Our target is RuvC, the bacterial crossover junction endodeoxyribonuclease, which cuts the four-way DNA junctions formed during recombination. This is the chain we work with: MTRILGIDPGSRITGYGLIEAEGNEVHYIKVGNIKTSTNSSFTDRLGIIFREISLIIEEYCPHEVAIEQVFMHRNPDSAIKLGQARGAAICAATNKLLPIFEYSPTQIKQAVVGHGHATKSQVQYMIRLLLKLTLTPTADEADALACAFCHSHTAFTFSEIAYSQKIIKRERGRGRYYR

The site has a greasy center and polar edges. Target residues V112, V113, M126, L129 and L130 offer hydrophobic surface, with Y125 and F149 beside them. Around these lie Q122, R128 and K132, and further along come G23, N24, H153 and F156.

The starting binder is a 63-residue minibinder, essentially two helices: SKELIKLLKELMRAIMEAIIEILDSPKFNEEFEKIAERLVDIYLEVWAEYRKEVEKEIEEERQ

Predicted structure:
Amino acid sequence: MTRILGIDPGSRITGYGLIEAEGNEVHYIKVGNIKTSTNSSFTDRLGIIFREISLIIEEYCPHEVAIEQVFMHRNPDSAIKLGQARGAAICAATNKLLPIFEYSPTQIKQAVVGHGHATKSQVQYMIRLLLKLTLTPTADEADALACAFCHSHTAFTFSEIAYSQKIIKRERGRGRYYR
Amino acid sequence: SKELIKLLKELMRAIMEAIIEILDSPKFNEEFEKIAERLVDIYLEVWAEYRKEVEKEIEEERQ
């Protein structure tokens, strides 16, 4: 049984979702949002994200954290702020000594909808069905739950990839050193 | 077997595509939702078999 905290970082709104994986079953626990006031300085808002994630970890005691990778952004300023908010969330998890796993939007969409170019509506509805929720979650809620779900379905595949990469790296590493 | 793993992945993709077609239907209703829920359960069962087969392949490569 593994409890997973999924995080969808955002400077104004950071989504979080908690699920519990037991064998082949995945169970919903909680979803929510951390909203920061526009009246607060940006650095104070980072502190809020850190404290709120720390409190969620203390309350729900997850074993692992899954977080969405930051890739391309149209606005460079938005990309920097998102990275800082993401950093605050990561620090809250590492300060609690939790392992963190990162997933691309494509990986998350592939795990939830079966292809990497899924629409937001498809993700929202699929998360409702996969976790057997009574109501369709909001986009931010669904993104956080989708990240956690992706981890529960991907963790075994990552072990497969890492094992294969270790074998290949070990063979090449020995040969290349003695050229 | 790697052939079975490929087949199970293709089956999971086909089931998911069917679920998405139901969800995107303009006639979506309570009966369509029940069908989608059943297909999700089947999808998760196929995923369990896929996971089992991948575990076999990893164990064999360790030896």

In its modelled complex, helix 1 lays M16, I19, I20 and L23 over the target's V113, Y125, M126 and L129. Helix 2 brings E33 and D41 to the basic residues R128 and K132, then runs on to N24 and F156. Everything here, structures and outcomes alike, is computed from modelled interfaces, and nothing has been measured. Each variant is compared with the running best, so try to guess each result before I give it.

## V54→I

We begin near the far end of helix 2, where the binder's V54 packs against the target's F156. The replacement adds one methylene group and stays hydrophobic.

This variant is predicted to be neutral, and the starting design remains the running best. The pose shifts, and I54 now rests on S159 and Y163. Binder K9 gains a salt bridge with E160, and I5 reaches Y163, but K2 comes near R170, another positive charge. Perhaps these gains and losses roughly cancel.

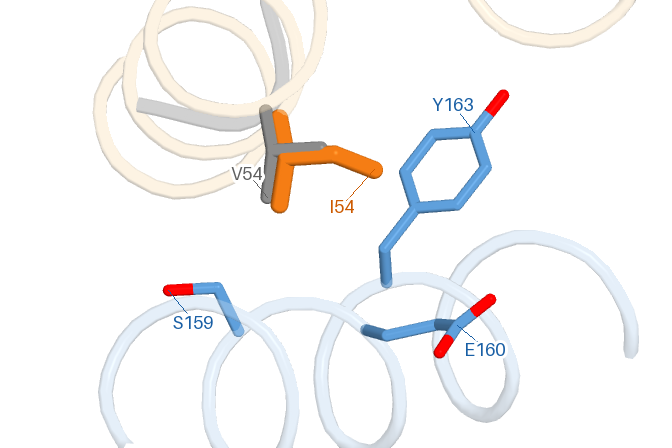
The V54→I replacement, with the old side chain in gray, the new one in orange and target residues S159, E160 and Y163 in blue. Here and below, any dashes link polar atoms that lie close in one sampled model; the text follows the consensus of the predictions, so the two can differ.

## I58→E

One turn further along helix 2 sits I58, which makes no steady contact with the target. The replacement exchanges a greasy side chain for a negatively charged one.

The predicted ranking hardly moves, so the running best stays put. E58 only grazes S159, and R51 loses its hydrogen bond to N24 in this model, without a visible penalty. A position this loosely engaged probably has little to lose from a change in polarity.

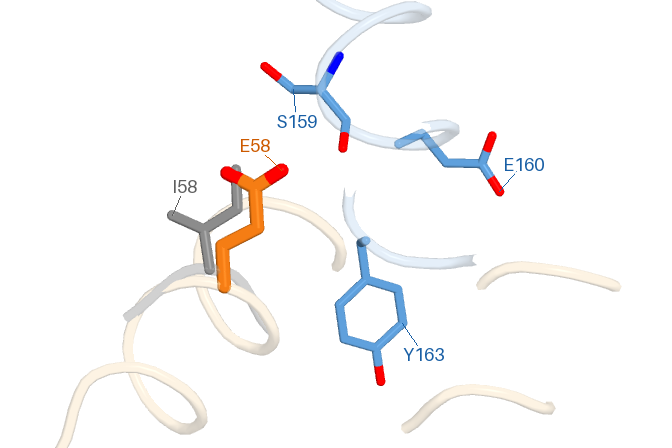
The I58→E replacement near target residues S159, E160 and Y163.

## L23→D

Now to helix 1. L23 packs against Y125, M126 and L129 of the target, and the replacement puts a short, negatively charged side chain there.

This one is expected to reduce affinity by a large margin, and it is set aside. The model no longer settles on a pose we can trust, so there are no new contacts to read. The likely reason is that a small charged group is a poor substitute for leucine against a largely hydrophobic patch.

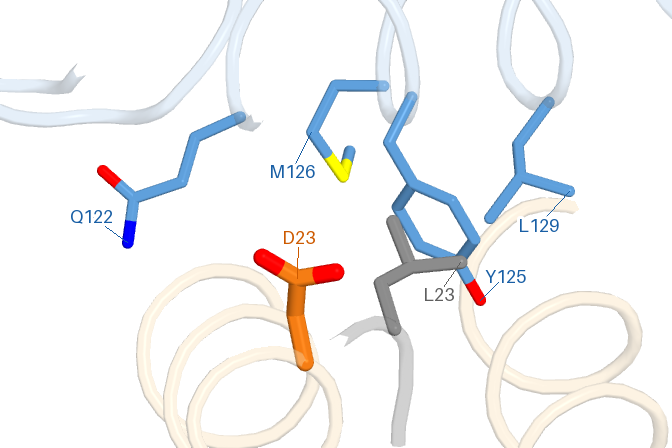
The L23→D replacement beside target residues Q122, Y125, M126 and L129.

## L44→F

In the middle of helix 2, L44 makes only slight contact with the target's L130 and H153. The replacement is a larger, aromatic side chain.

The variant is predicted to be strongly beneficial and becomes the running best. F44 packs against L130 and F149. The pose also shifts, letting M16 on helix 1 reach A111, V112 and G114. The broader aromatic surface probably fills space that leucine leaves underused.

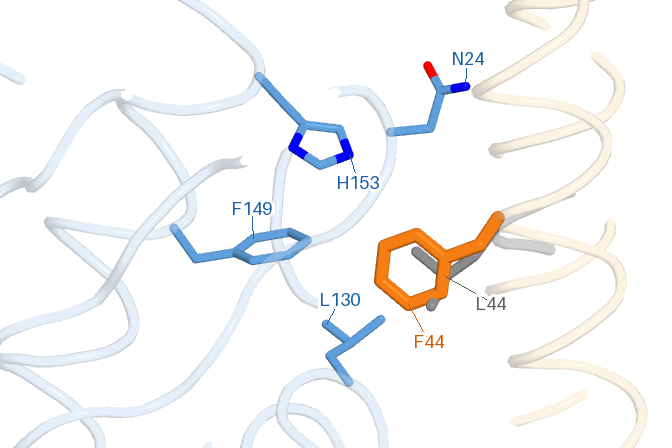
The L44→F replacement among target residues N24, L130, F149 and H153.

## R51→H

With F44 in place, we move down helix 2 to R51. It packs on G23 and F156 and hydrogen-bonds to N24. The replacement is shorter, and largely uncharged at neutral pH.

It ranks far lower in the predictions, and the running best keeps its arginine. No reliable pose emerges. Histidine probably lacks the length to cover the same stretch of target.

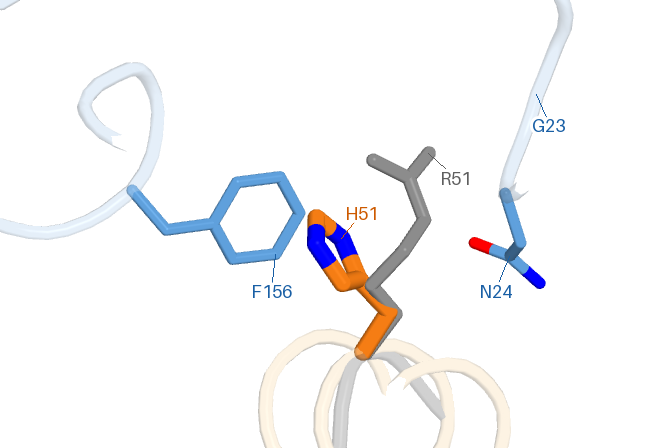
The R51→H replacement near target residues G23, N24 and F156.

## D24→N

D24, near the end of helix 1, hydrogen-bonds to the target's Q122. The replacement is almost the same size but has no charge.

Small as it looks, the change is predicted to be severely deleterious, so D24 stays. N24 of the binder now makes only passing contact with Q122. The lost negative charge may matter, but asparagine can also hydrogen-bond, so the contacts don't fully explain so large a drop.

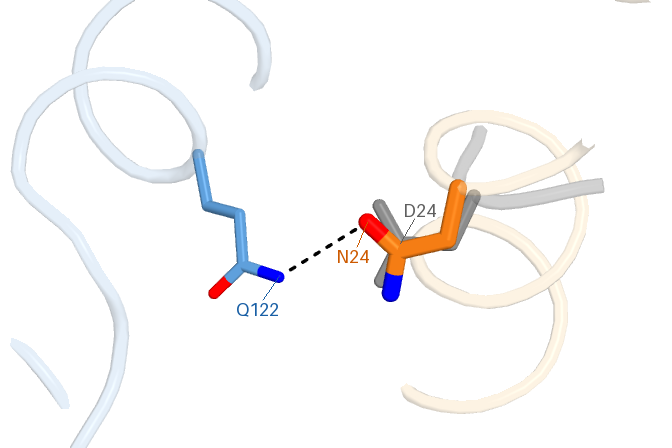
The D24→N replacement facing target residue Q122.

## R62→K

At the very end of helix 2, R62 has no lasting contact with the target. The replacement keeps the positive charge.

The variant is predicted to be neutral, and the running best is unchanged. K62 has no steady partner either. With the charge kept and no contact at stake, there is little reason to expect a difference.

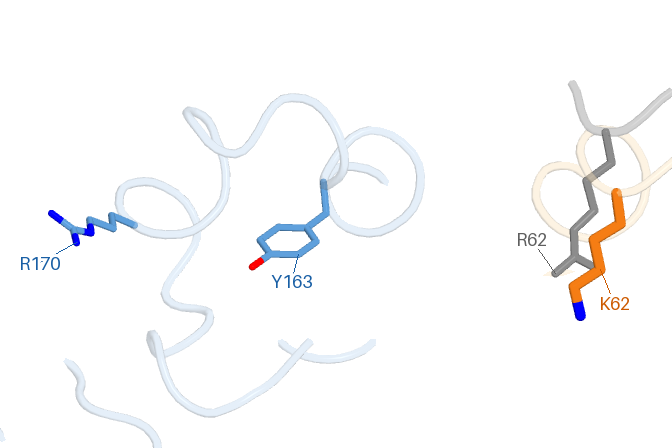
The R62→K replacement, with target residues Y163 and R170 nearby.

## V40→M

V40 sits midway along helix 2, against the target's L129 and L130. The replacement is still hydrophobic, but longer.

Here the model expects a large loss of affinity, and valine remains. The complex has no dependable pose, so we can't follow the new side chain. Since both residues are greasy, the extra bulk is the likelier problem.

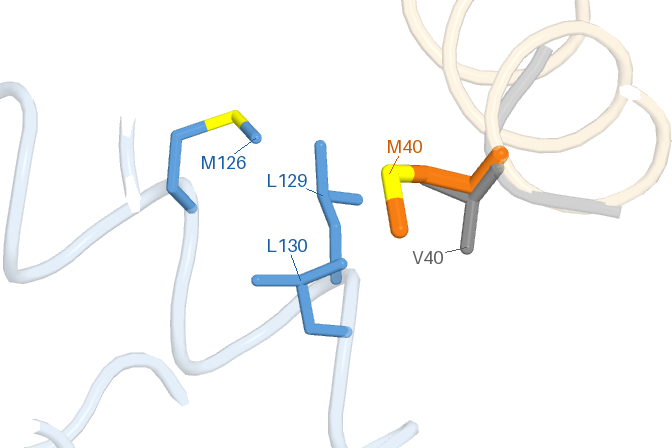
The V40→M replacement, laid onto the earlier design's pose, near target residues M126, L129 and L130.

## E17→K

Back on helix 1, E17 brushes V113 and G114 at the edge of the contact area. The replacement reverses its charge.

Even so, the variant is predicted to be neutral, and E17 stays in the running best. K17 holds no steady contact. The glutamate was touching very little, so its charge probably counts for little here.

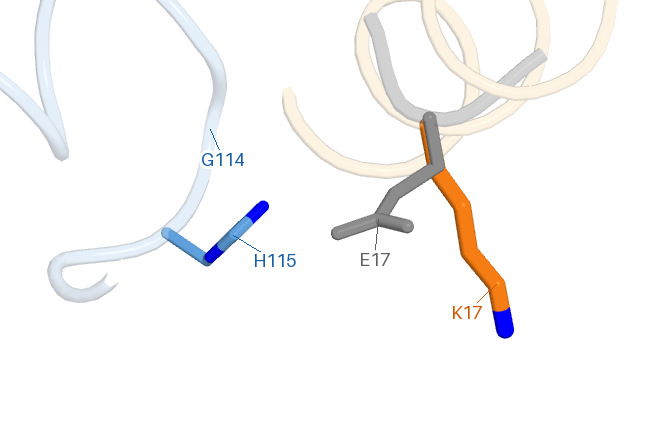
The E17→K replacement near target residues G114 and H115.

## E17→D

The same position again, starting from the same glutamate and its light touch on V113 and G114. This replacement keeps the negative charge and shortens the side chain.

It ranks far lower, and the running best stands. D17 lightly meets H115, while its neighbor M16 loses its packing on A111. Charge is a poor explanation, because reversing it was predicted to be harmless. The contacts leave most of this drop unexplained.

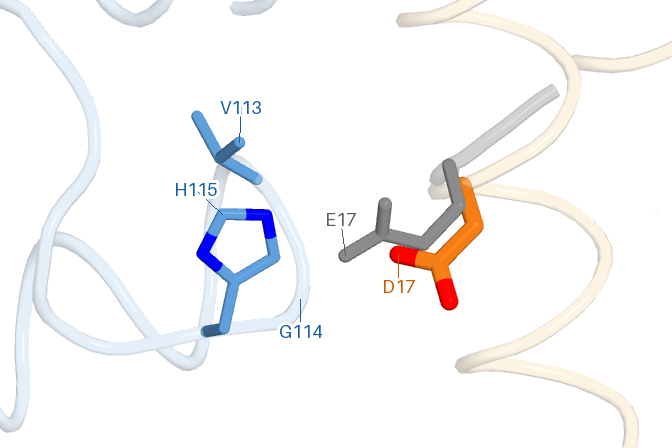
The E17→D replacement near target residues V113, G114 and H115.

## R13→Y

One turn earlier on helix 1, R13 only skims the target's Q110 and G114. The replacement trades a long charged side chain for an aromatic one.

This variant is expected to enhance affinity, and it becomes the new running best, now carrying Y13 and F44. Y13 packs firmly on the same two target residues. The flat aromatic ring probably offers better packing surface here than arginine does.

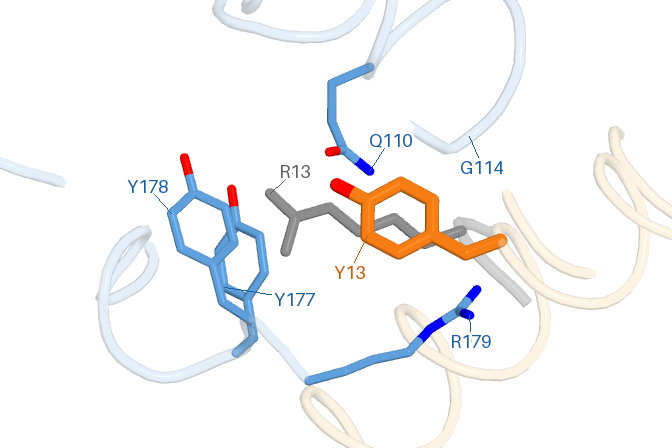
The R13→Y replacement, with target residues Q110 and G114 among those drawn.

## I19→Y

I19 faces the target from the middle of helix 1, packing on M126. The replacement is bulkier, aromatic and carries a hydroxyl group.

It is predicted to be strongly deleterious, and isoleucine is retained. Once more the model gives no pose worth interpreting. The larger ring may simply not fit where isoleucine does.

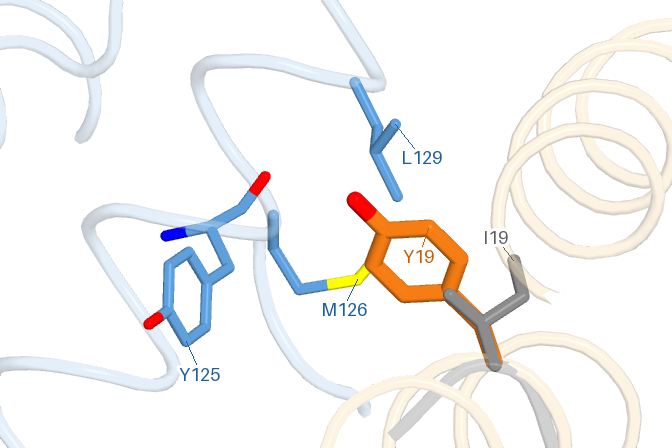
The I19→Y replacement, laid onto the earlier design's pose, near target residues Y125, M126 and L129.

## E33→V

At the start of helix 2, E33 forms a salt bridge with the target's R128. The replacement is hydrophobic and uncharged.

The predicted ranking falls steeply, and the running best keeps E33. V33 finds no steady partner. Elsewhere, D41 loses its salt bridge with K132, and F44 lets go of F149. Valine cannot pair with arginine's positive charge, which probably accounts for part of the loss.

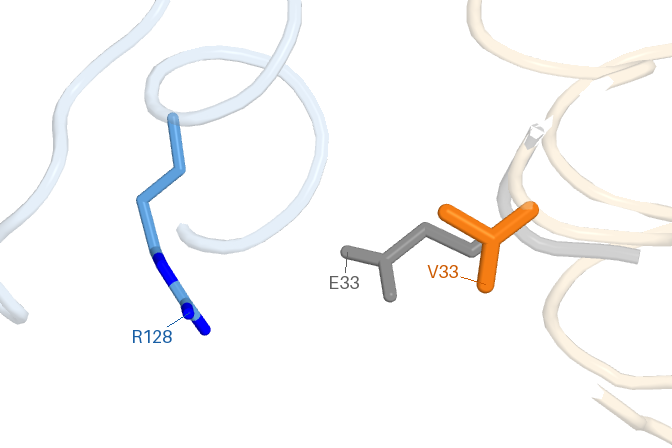
The E33→V replacement opposite target residue R128.

## E33→S

We stay with E33 and its salt bridge to R128. This time the replacement is small and polar, but again uncharged.

The variant is expected to reduce affinity, though less drastically than valine, so glutamate remains. S33 makes no lasting contact, and the pose shifts. Serine's polarity evidently doesn't replace the missing charge.

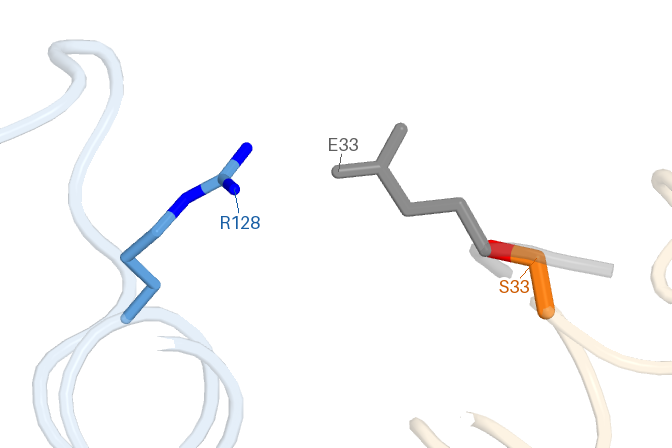
The E33→S replacement opposite target residue R128.

## L23→K

We return to L23 on helix 1, which in the current running best packs on Y125 and L129. The replacement is long and positively charged.

It ranks higher than its parent and takes over as the running best. K23 keeps Y125 but gives up L129, while Y43 on helix 2 gains packing on F149. Lysine's long, partly greasy chain can probably rest on the tyrosine while its charge stays near water, something aspartate is too short to do.

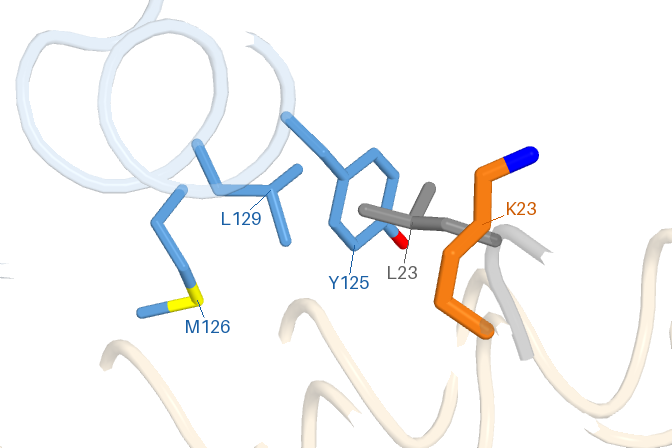
The L23→K replacement near target residues Y125, M126 and L129.

## What this target wants

The overall best is therefore the design with Y13, K23 and F44, predicted to rank far above the start: SKELIKLLKELMYAIMEAIIEIKDSPKFNEEFEKIAERLVDIYFEVWAEYRKEVEKEIEEERQ

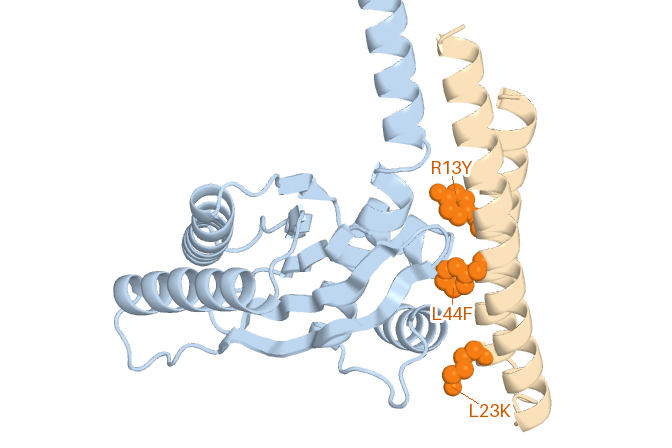
The whole final complex, target in pale blue and binder in pale orange, with the replaced side chains as orange spheres.

For the hydrophobic center, the predictions favor greasy side chains of the right size. I19 and V40 both lose out to the larger residues tried, and M16 and I20, never varied, pack there too. Position 44 favors an aromatic ring over leucine, and so does position 13 over arginine, at the edge near Q110 and G114.

At the rim, they favor matched charge. E33 should stay acidic to face R128, since both neutral replacements rank lower. D24 is best left alone beside Q122, and R51 should keep its reach toward G23, N24 and F156. D41 appears to serve K132 in the same way, though it was never tested directly.

Position 23 accepts leucine and prefers lysine, but not aspartate; the two replacements were tried in different backgrounds, so that comparison is a loose one. Position 17 tolerates lysine but not aspartate, for reasons the contacts don't show. The changes tried at 54, 58 and 62 matter little. Above all, avoid short acidic groups against the greasy patch, extra bulk at 19 and 40, and the loss of charge at 24 and 33.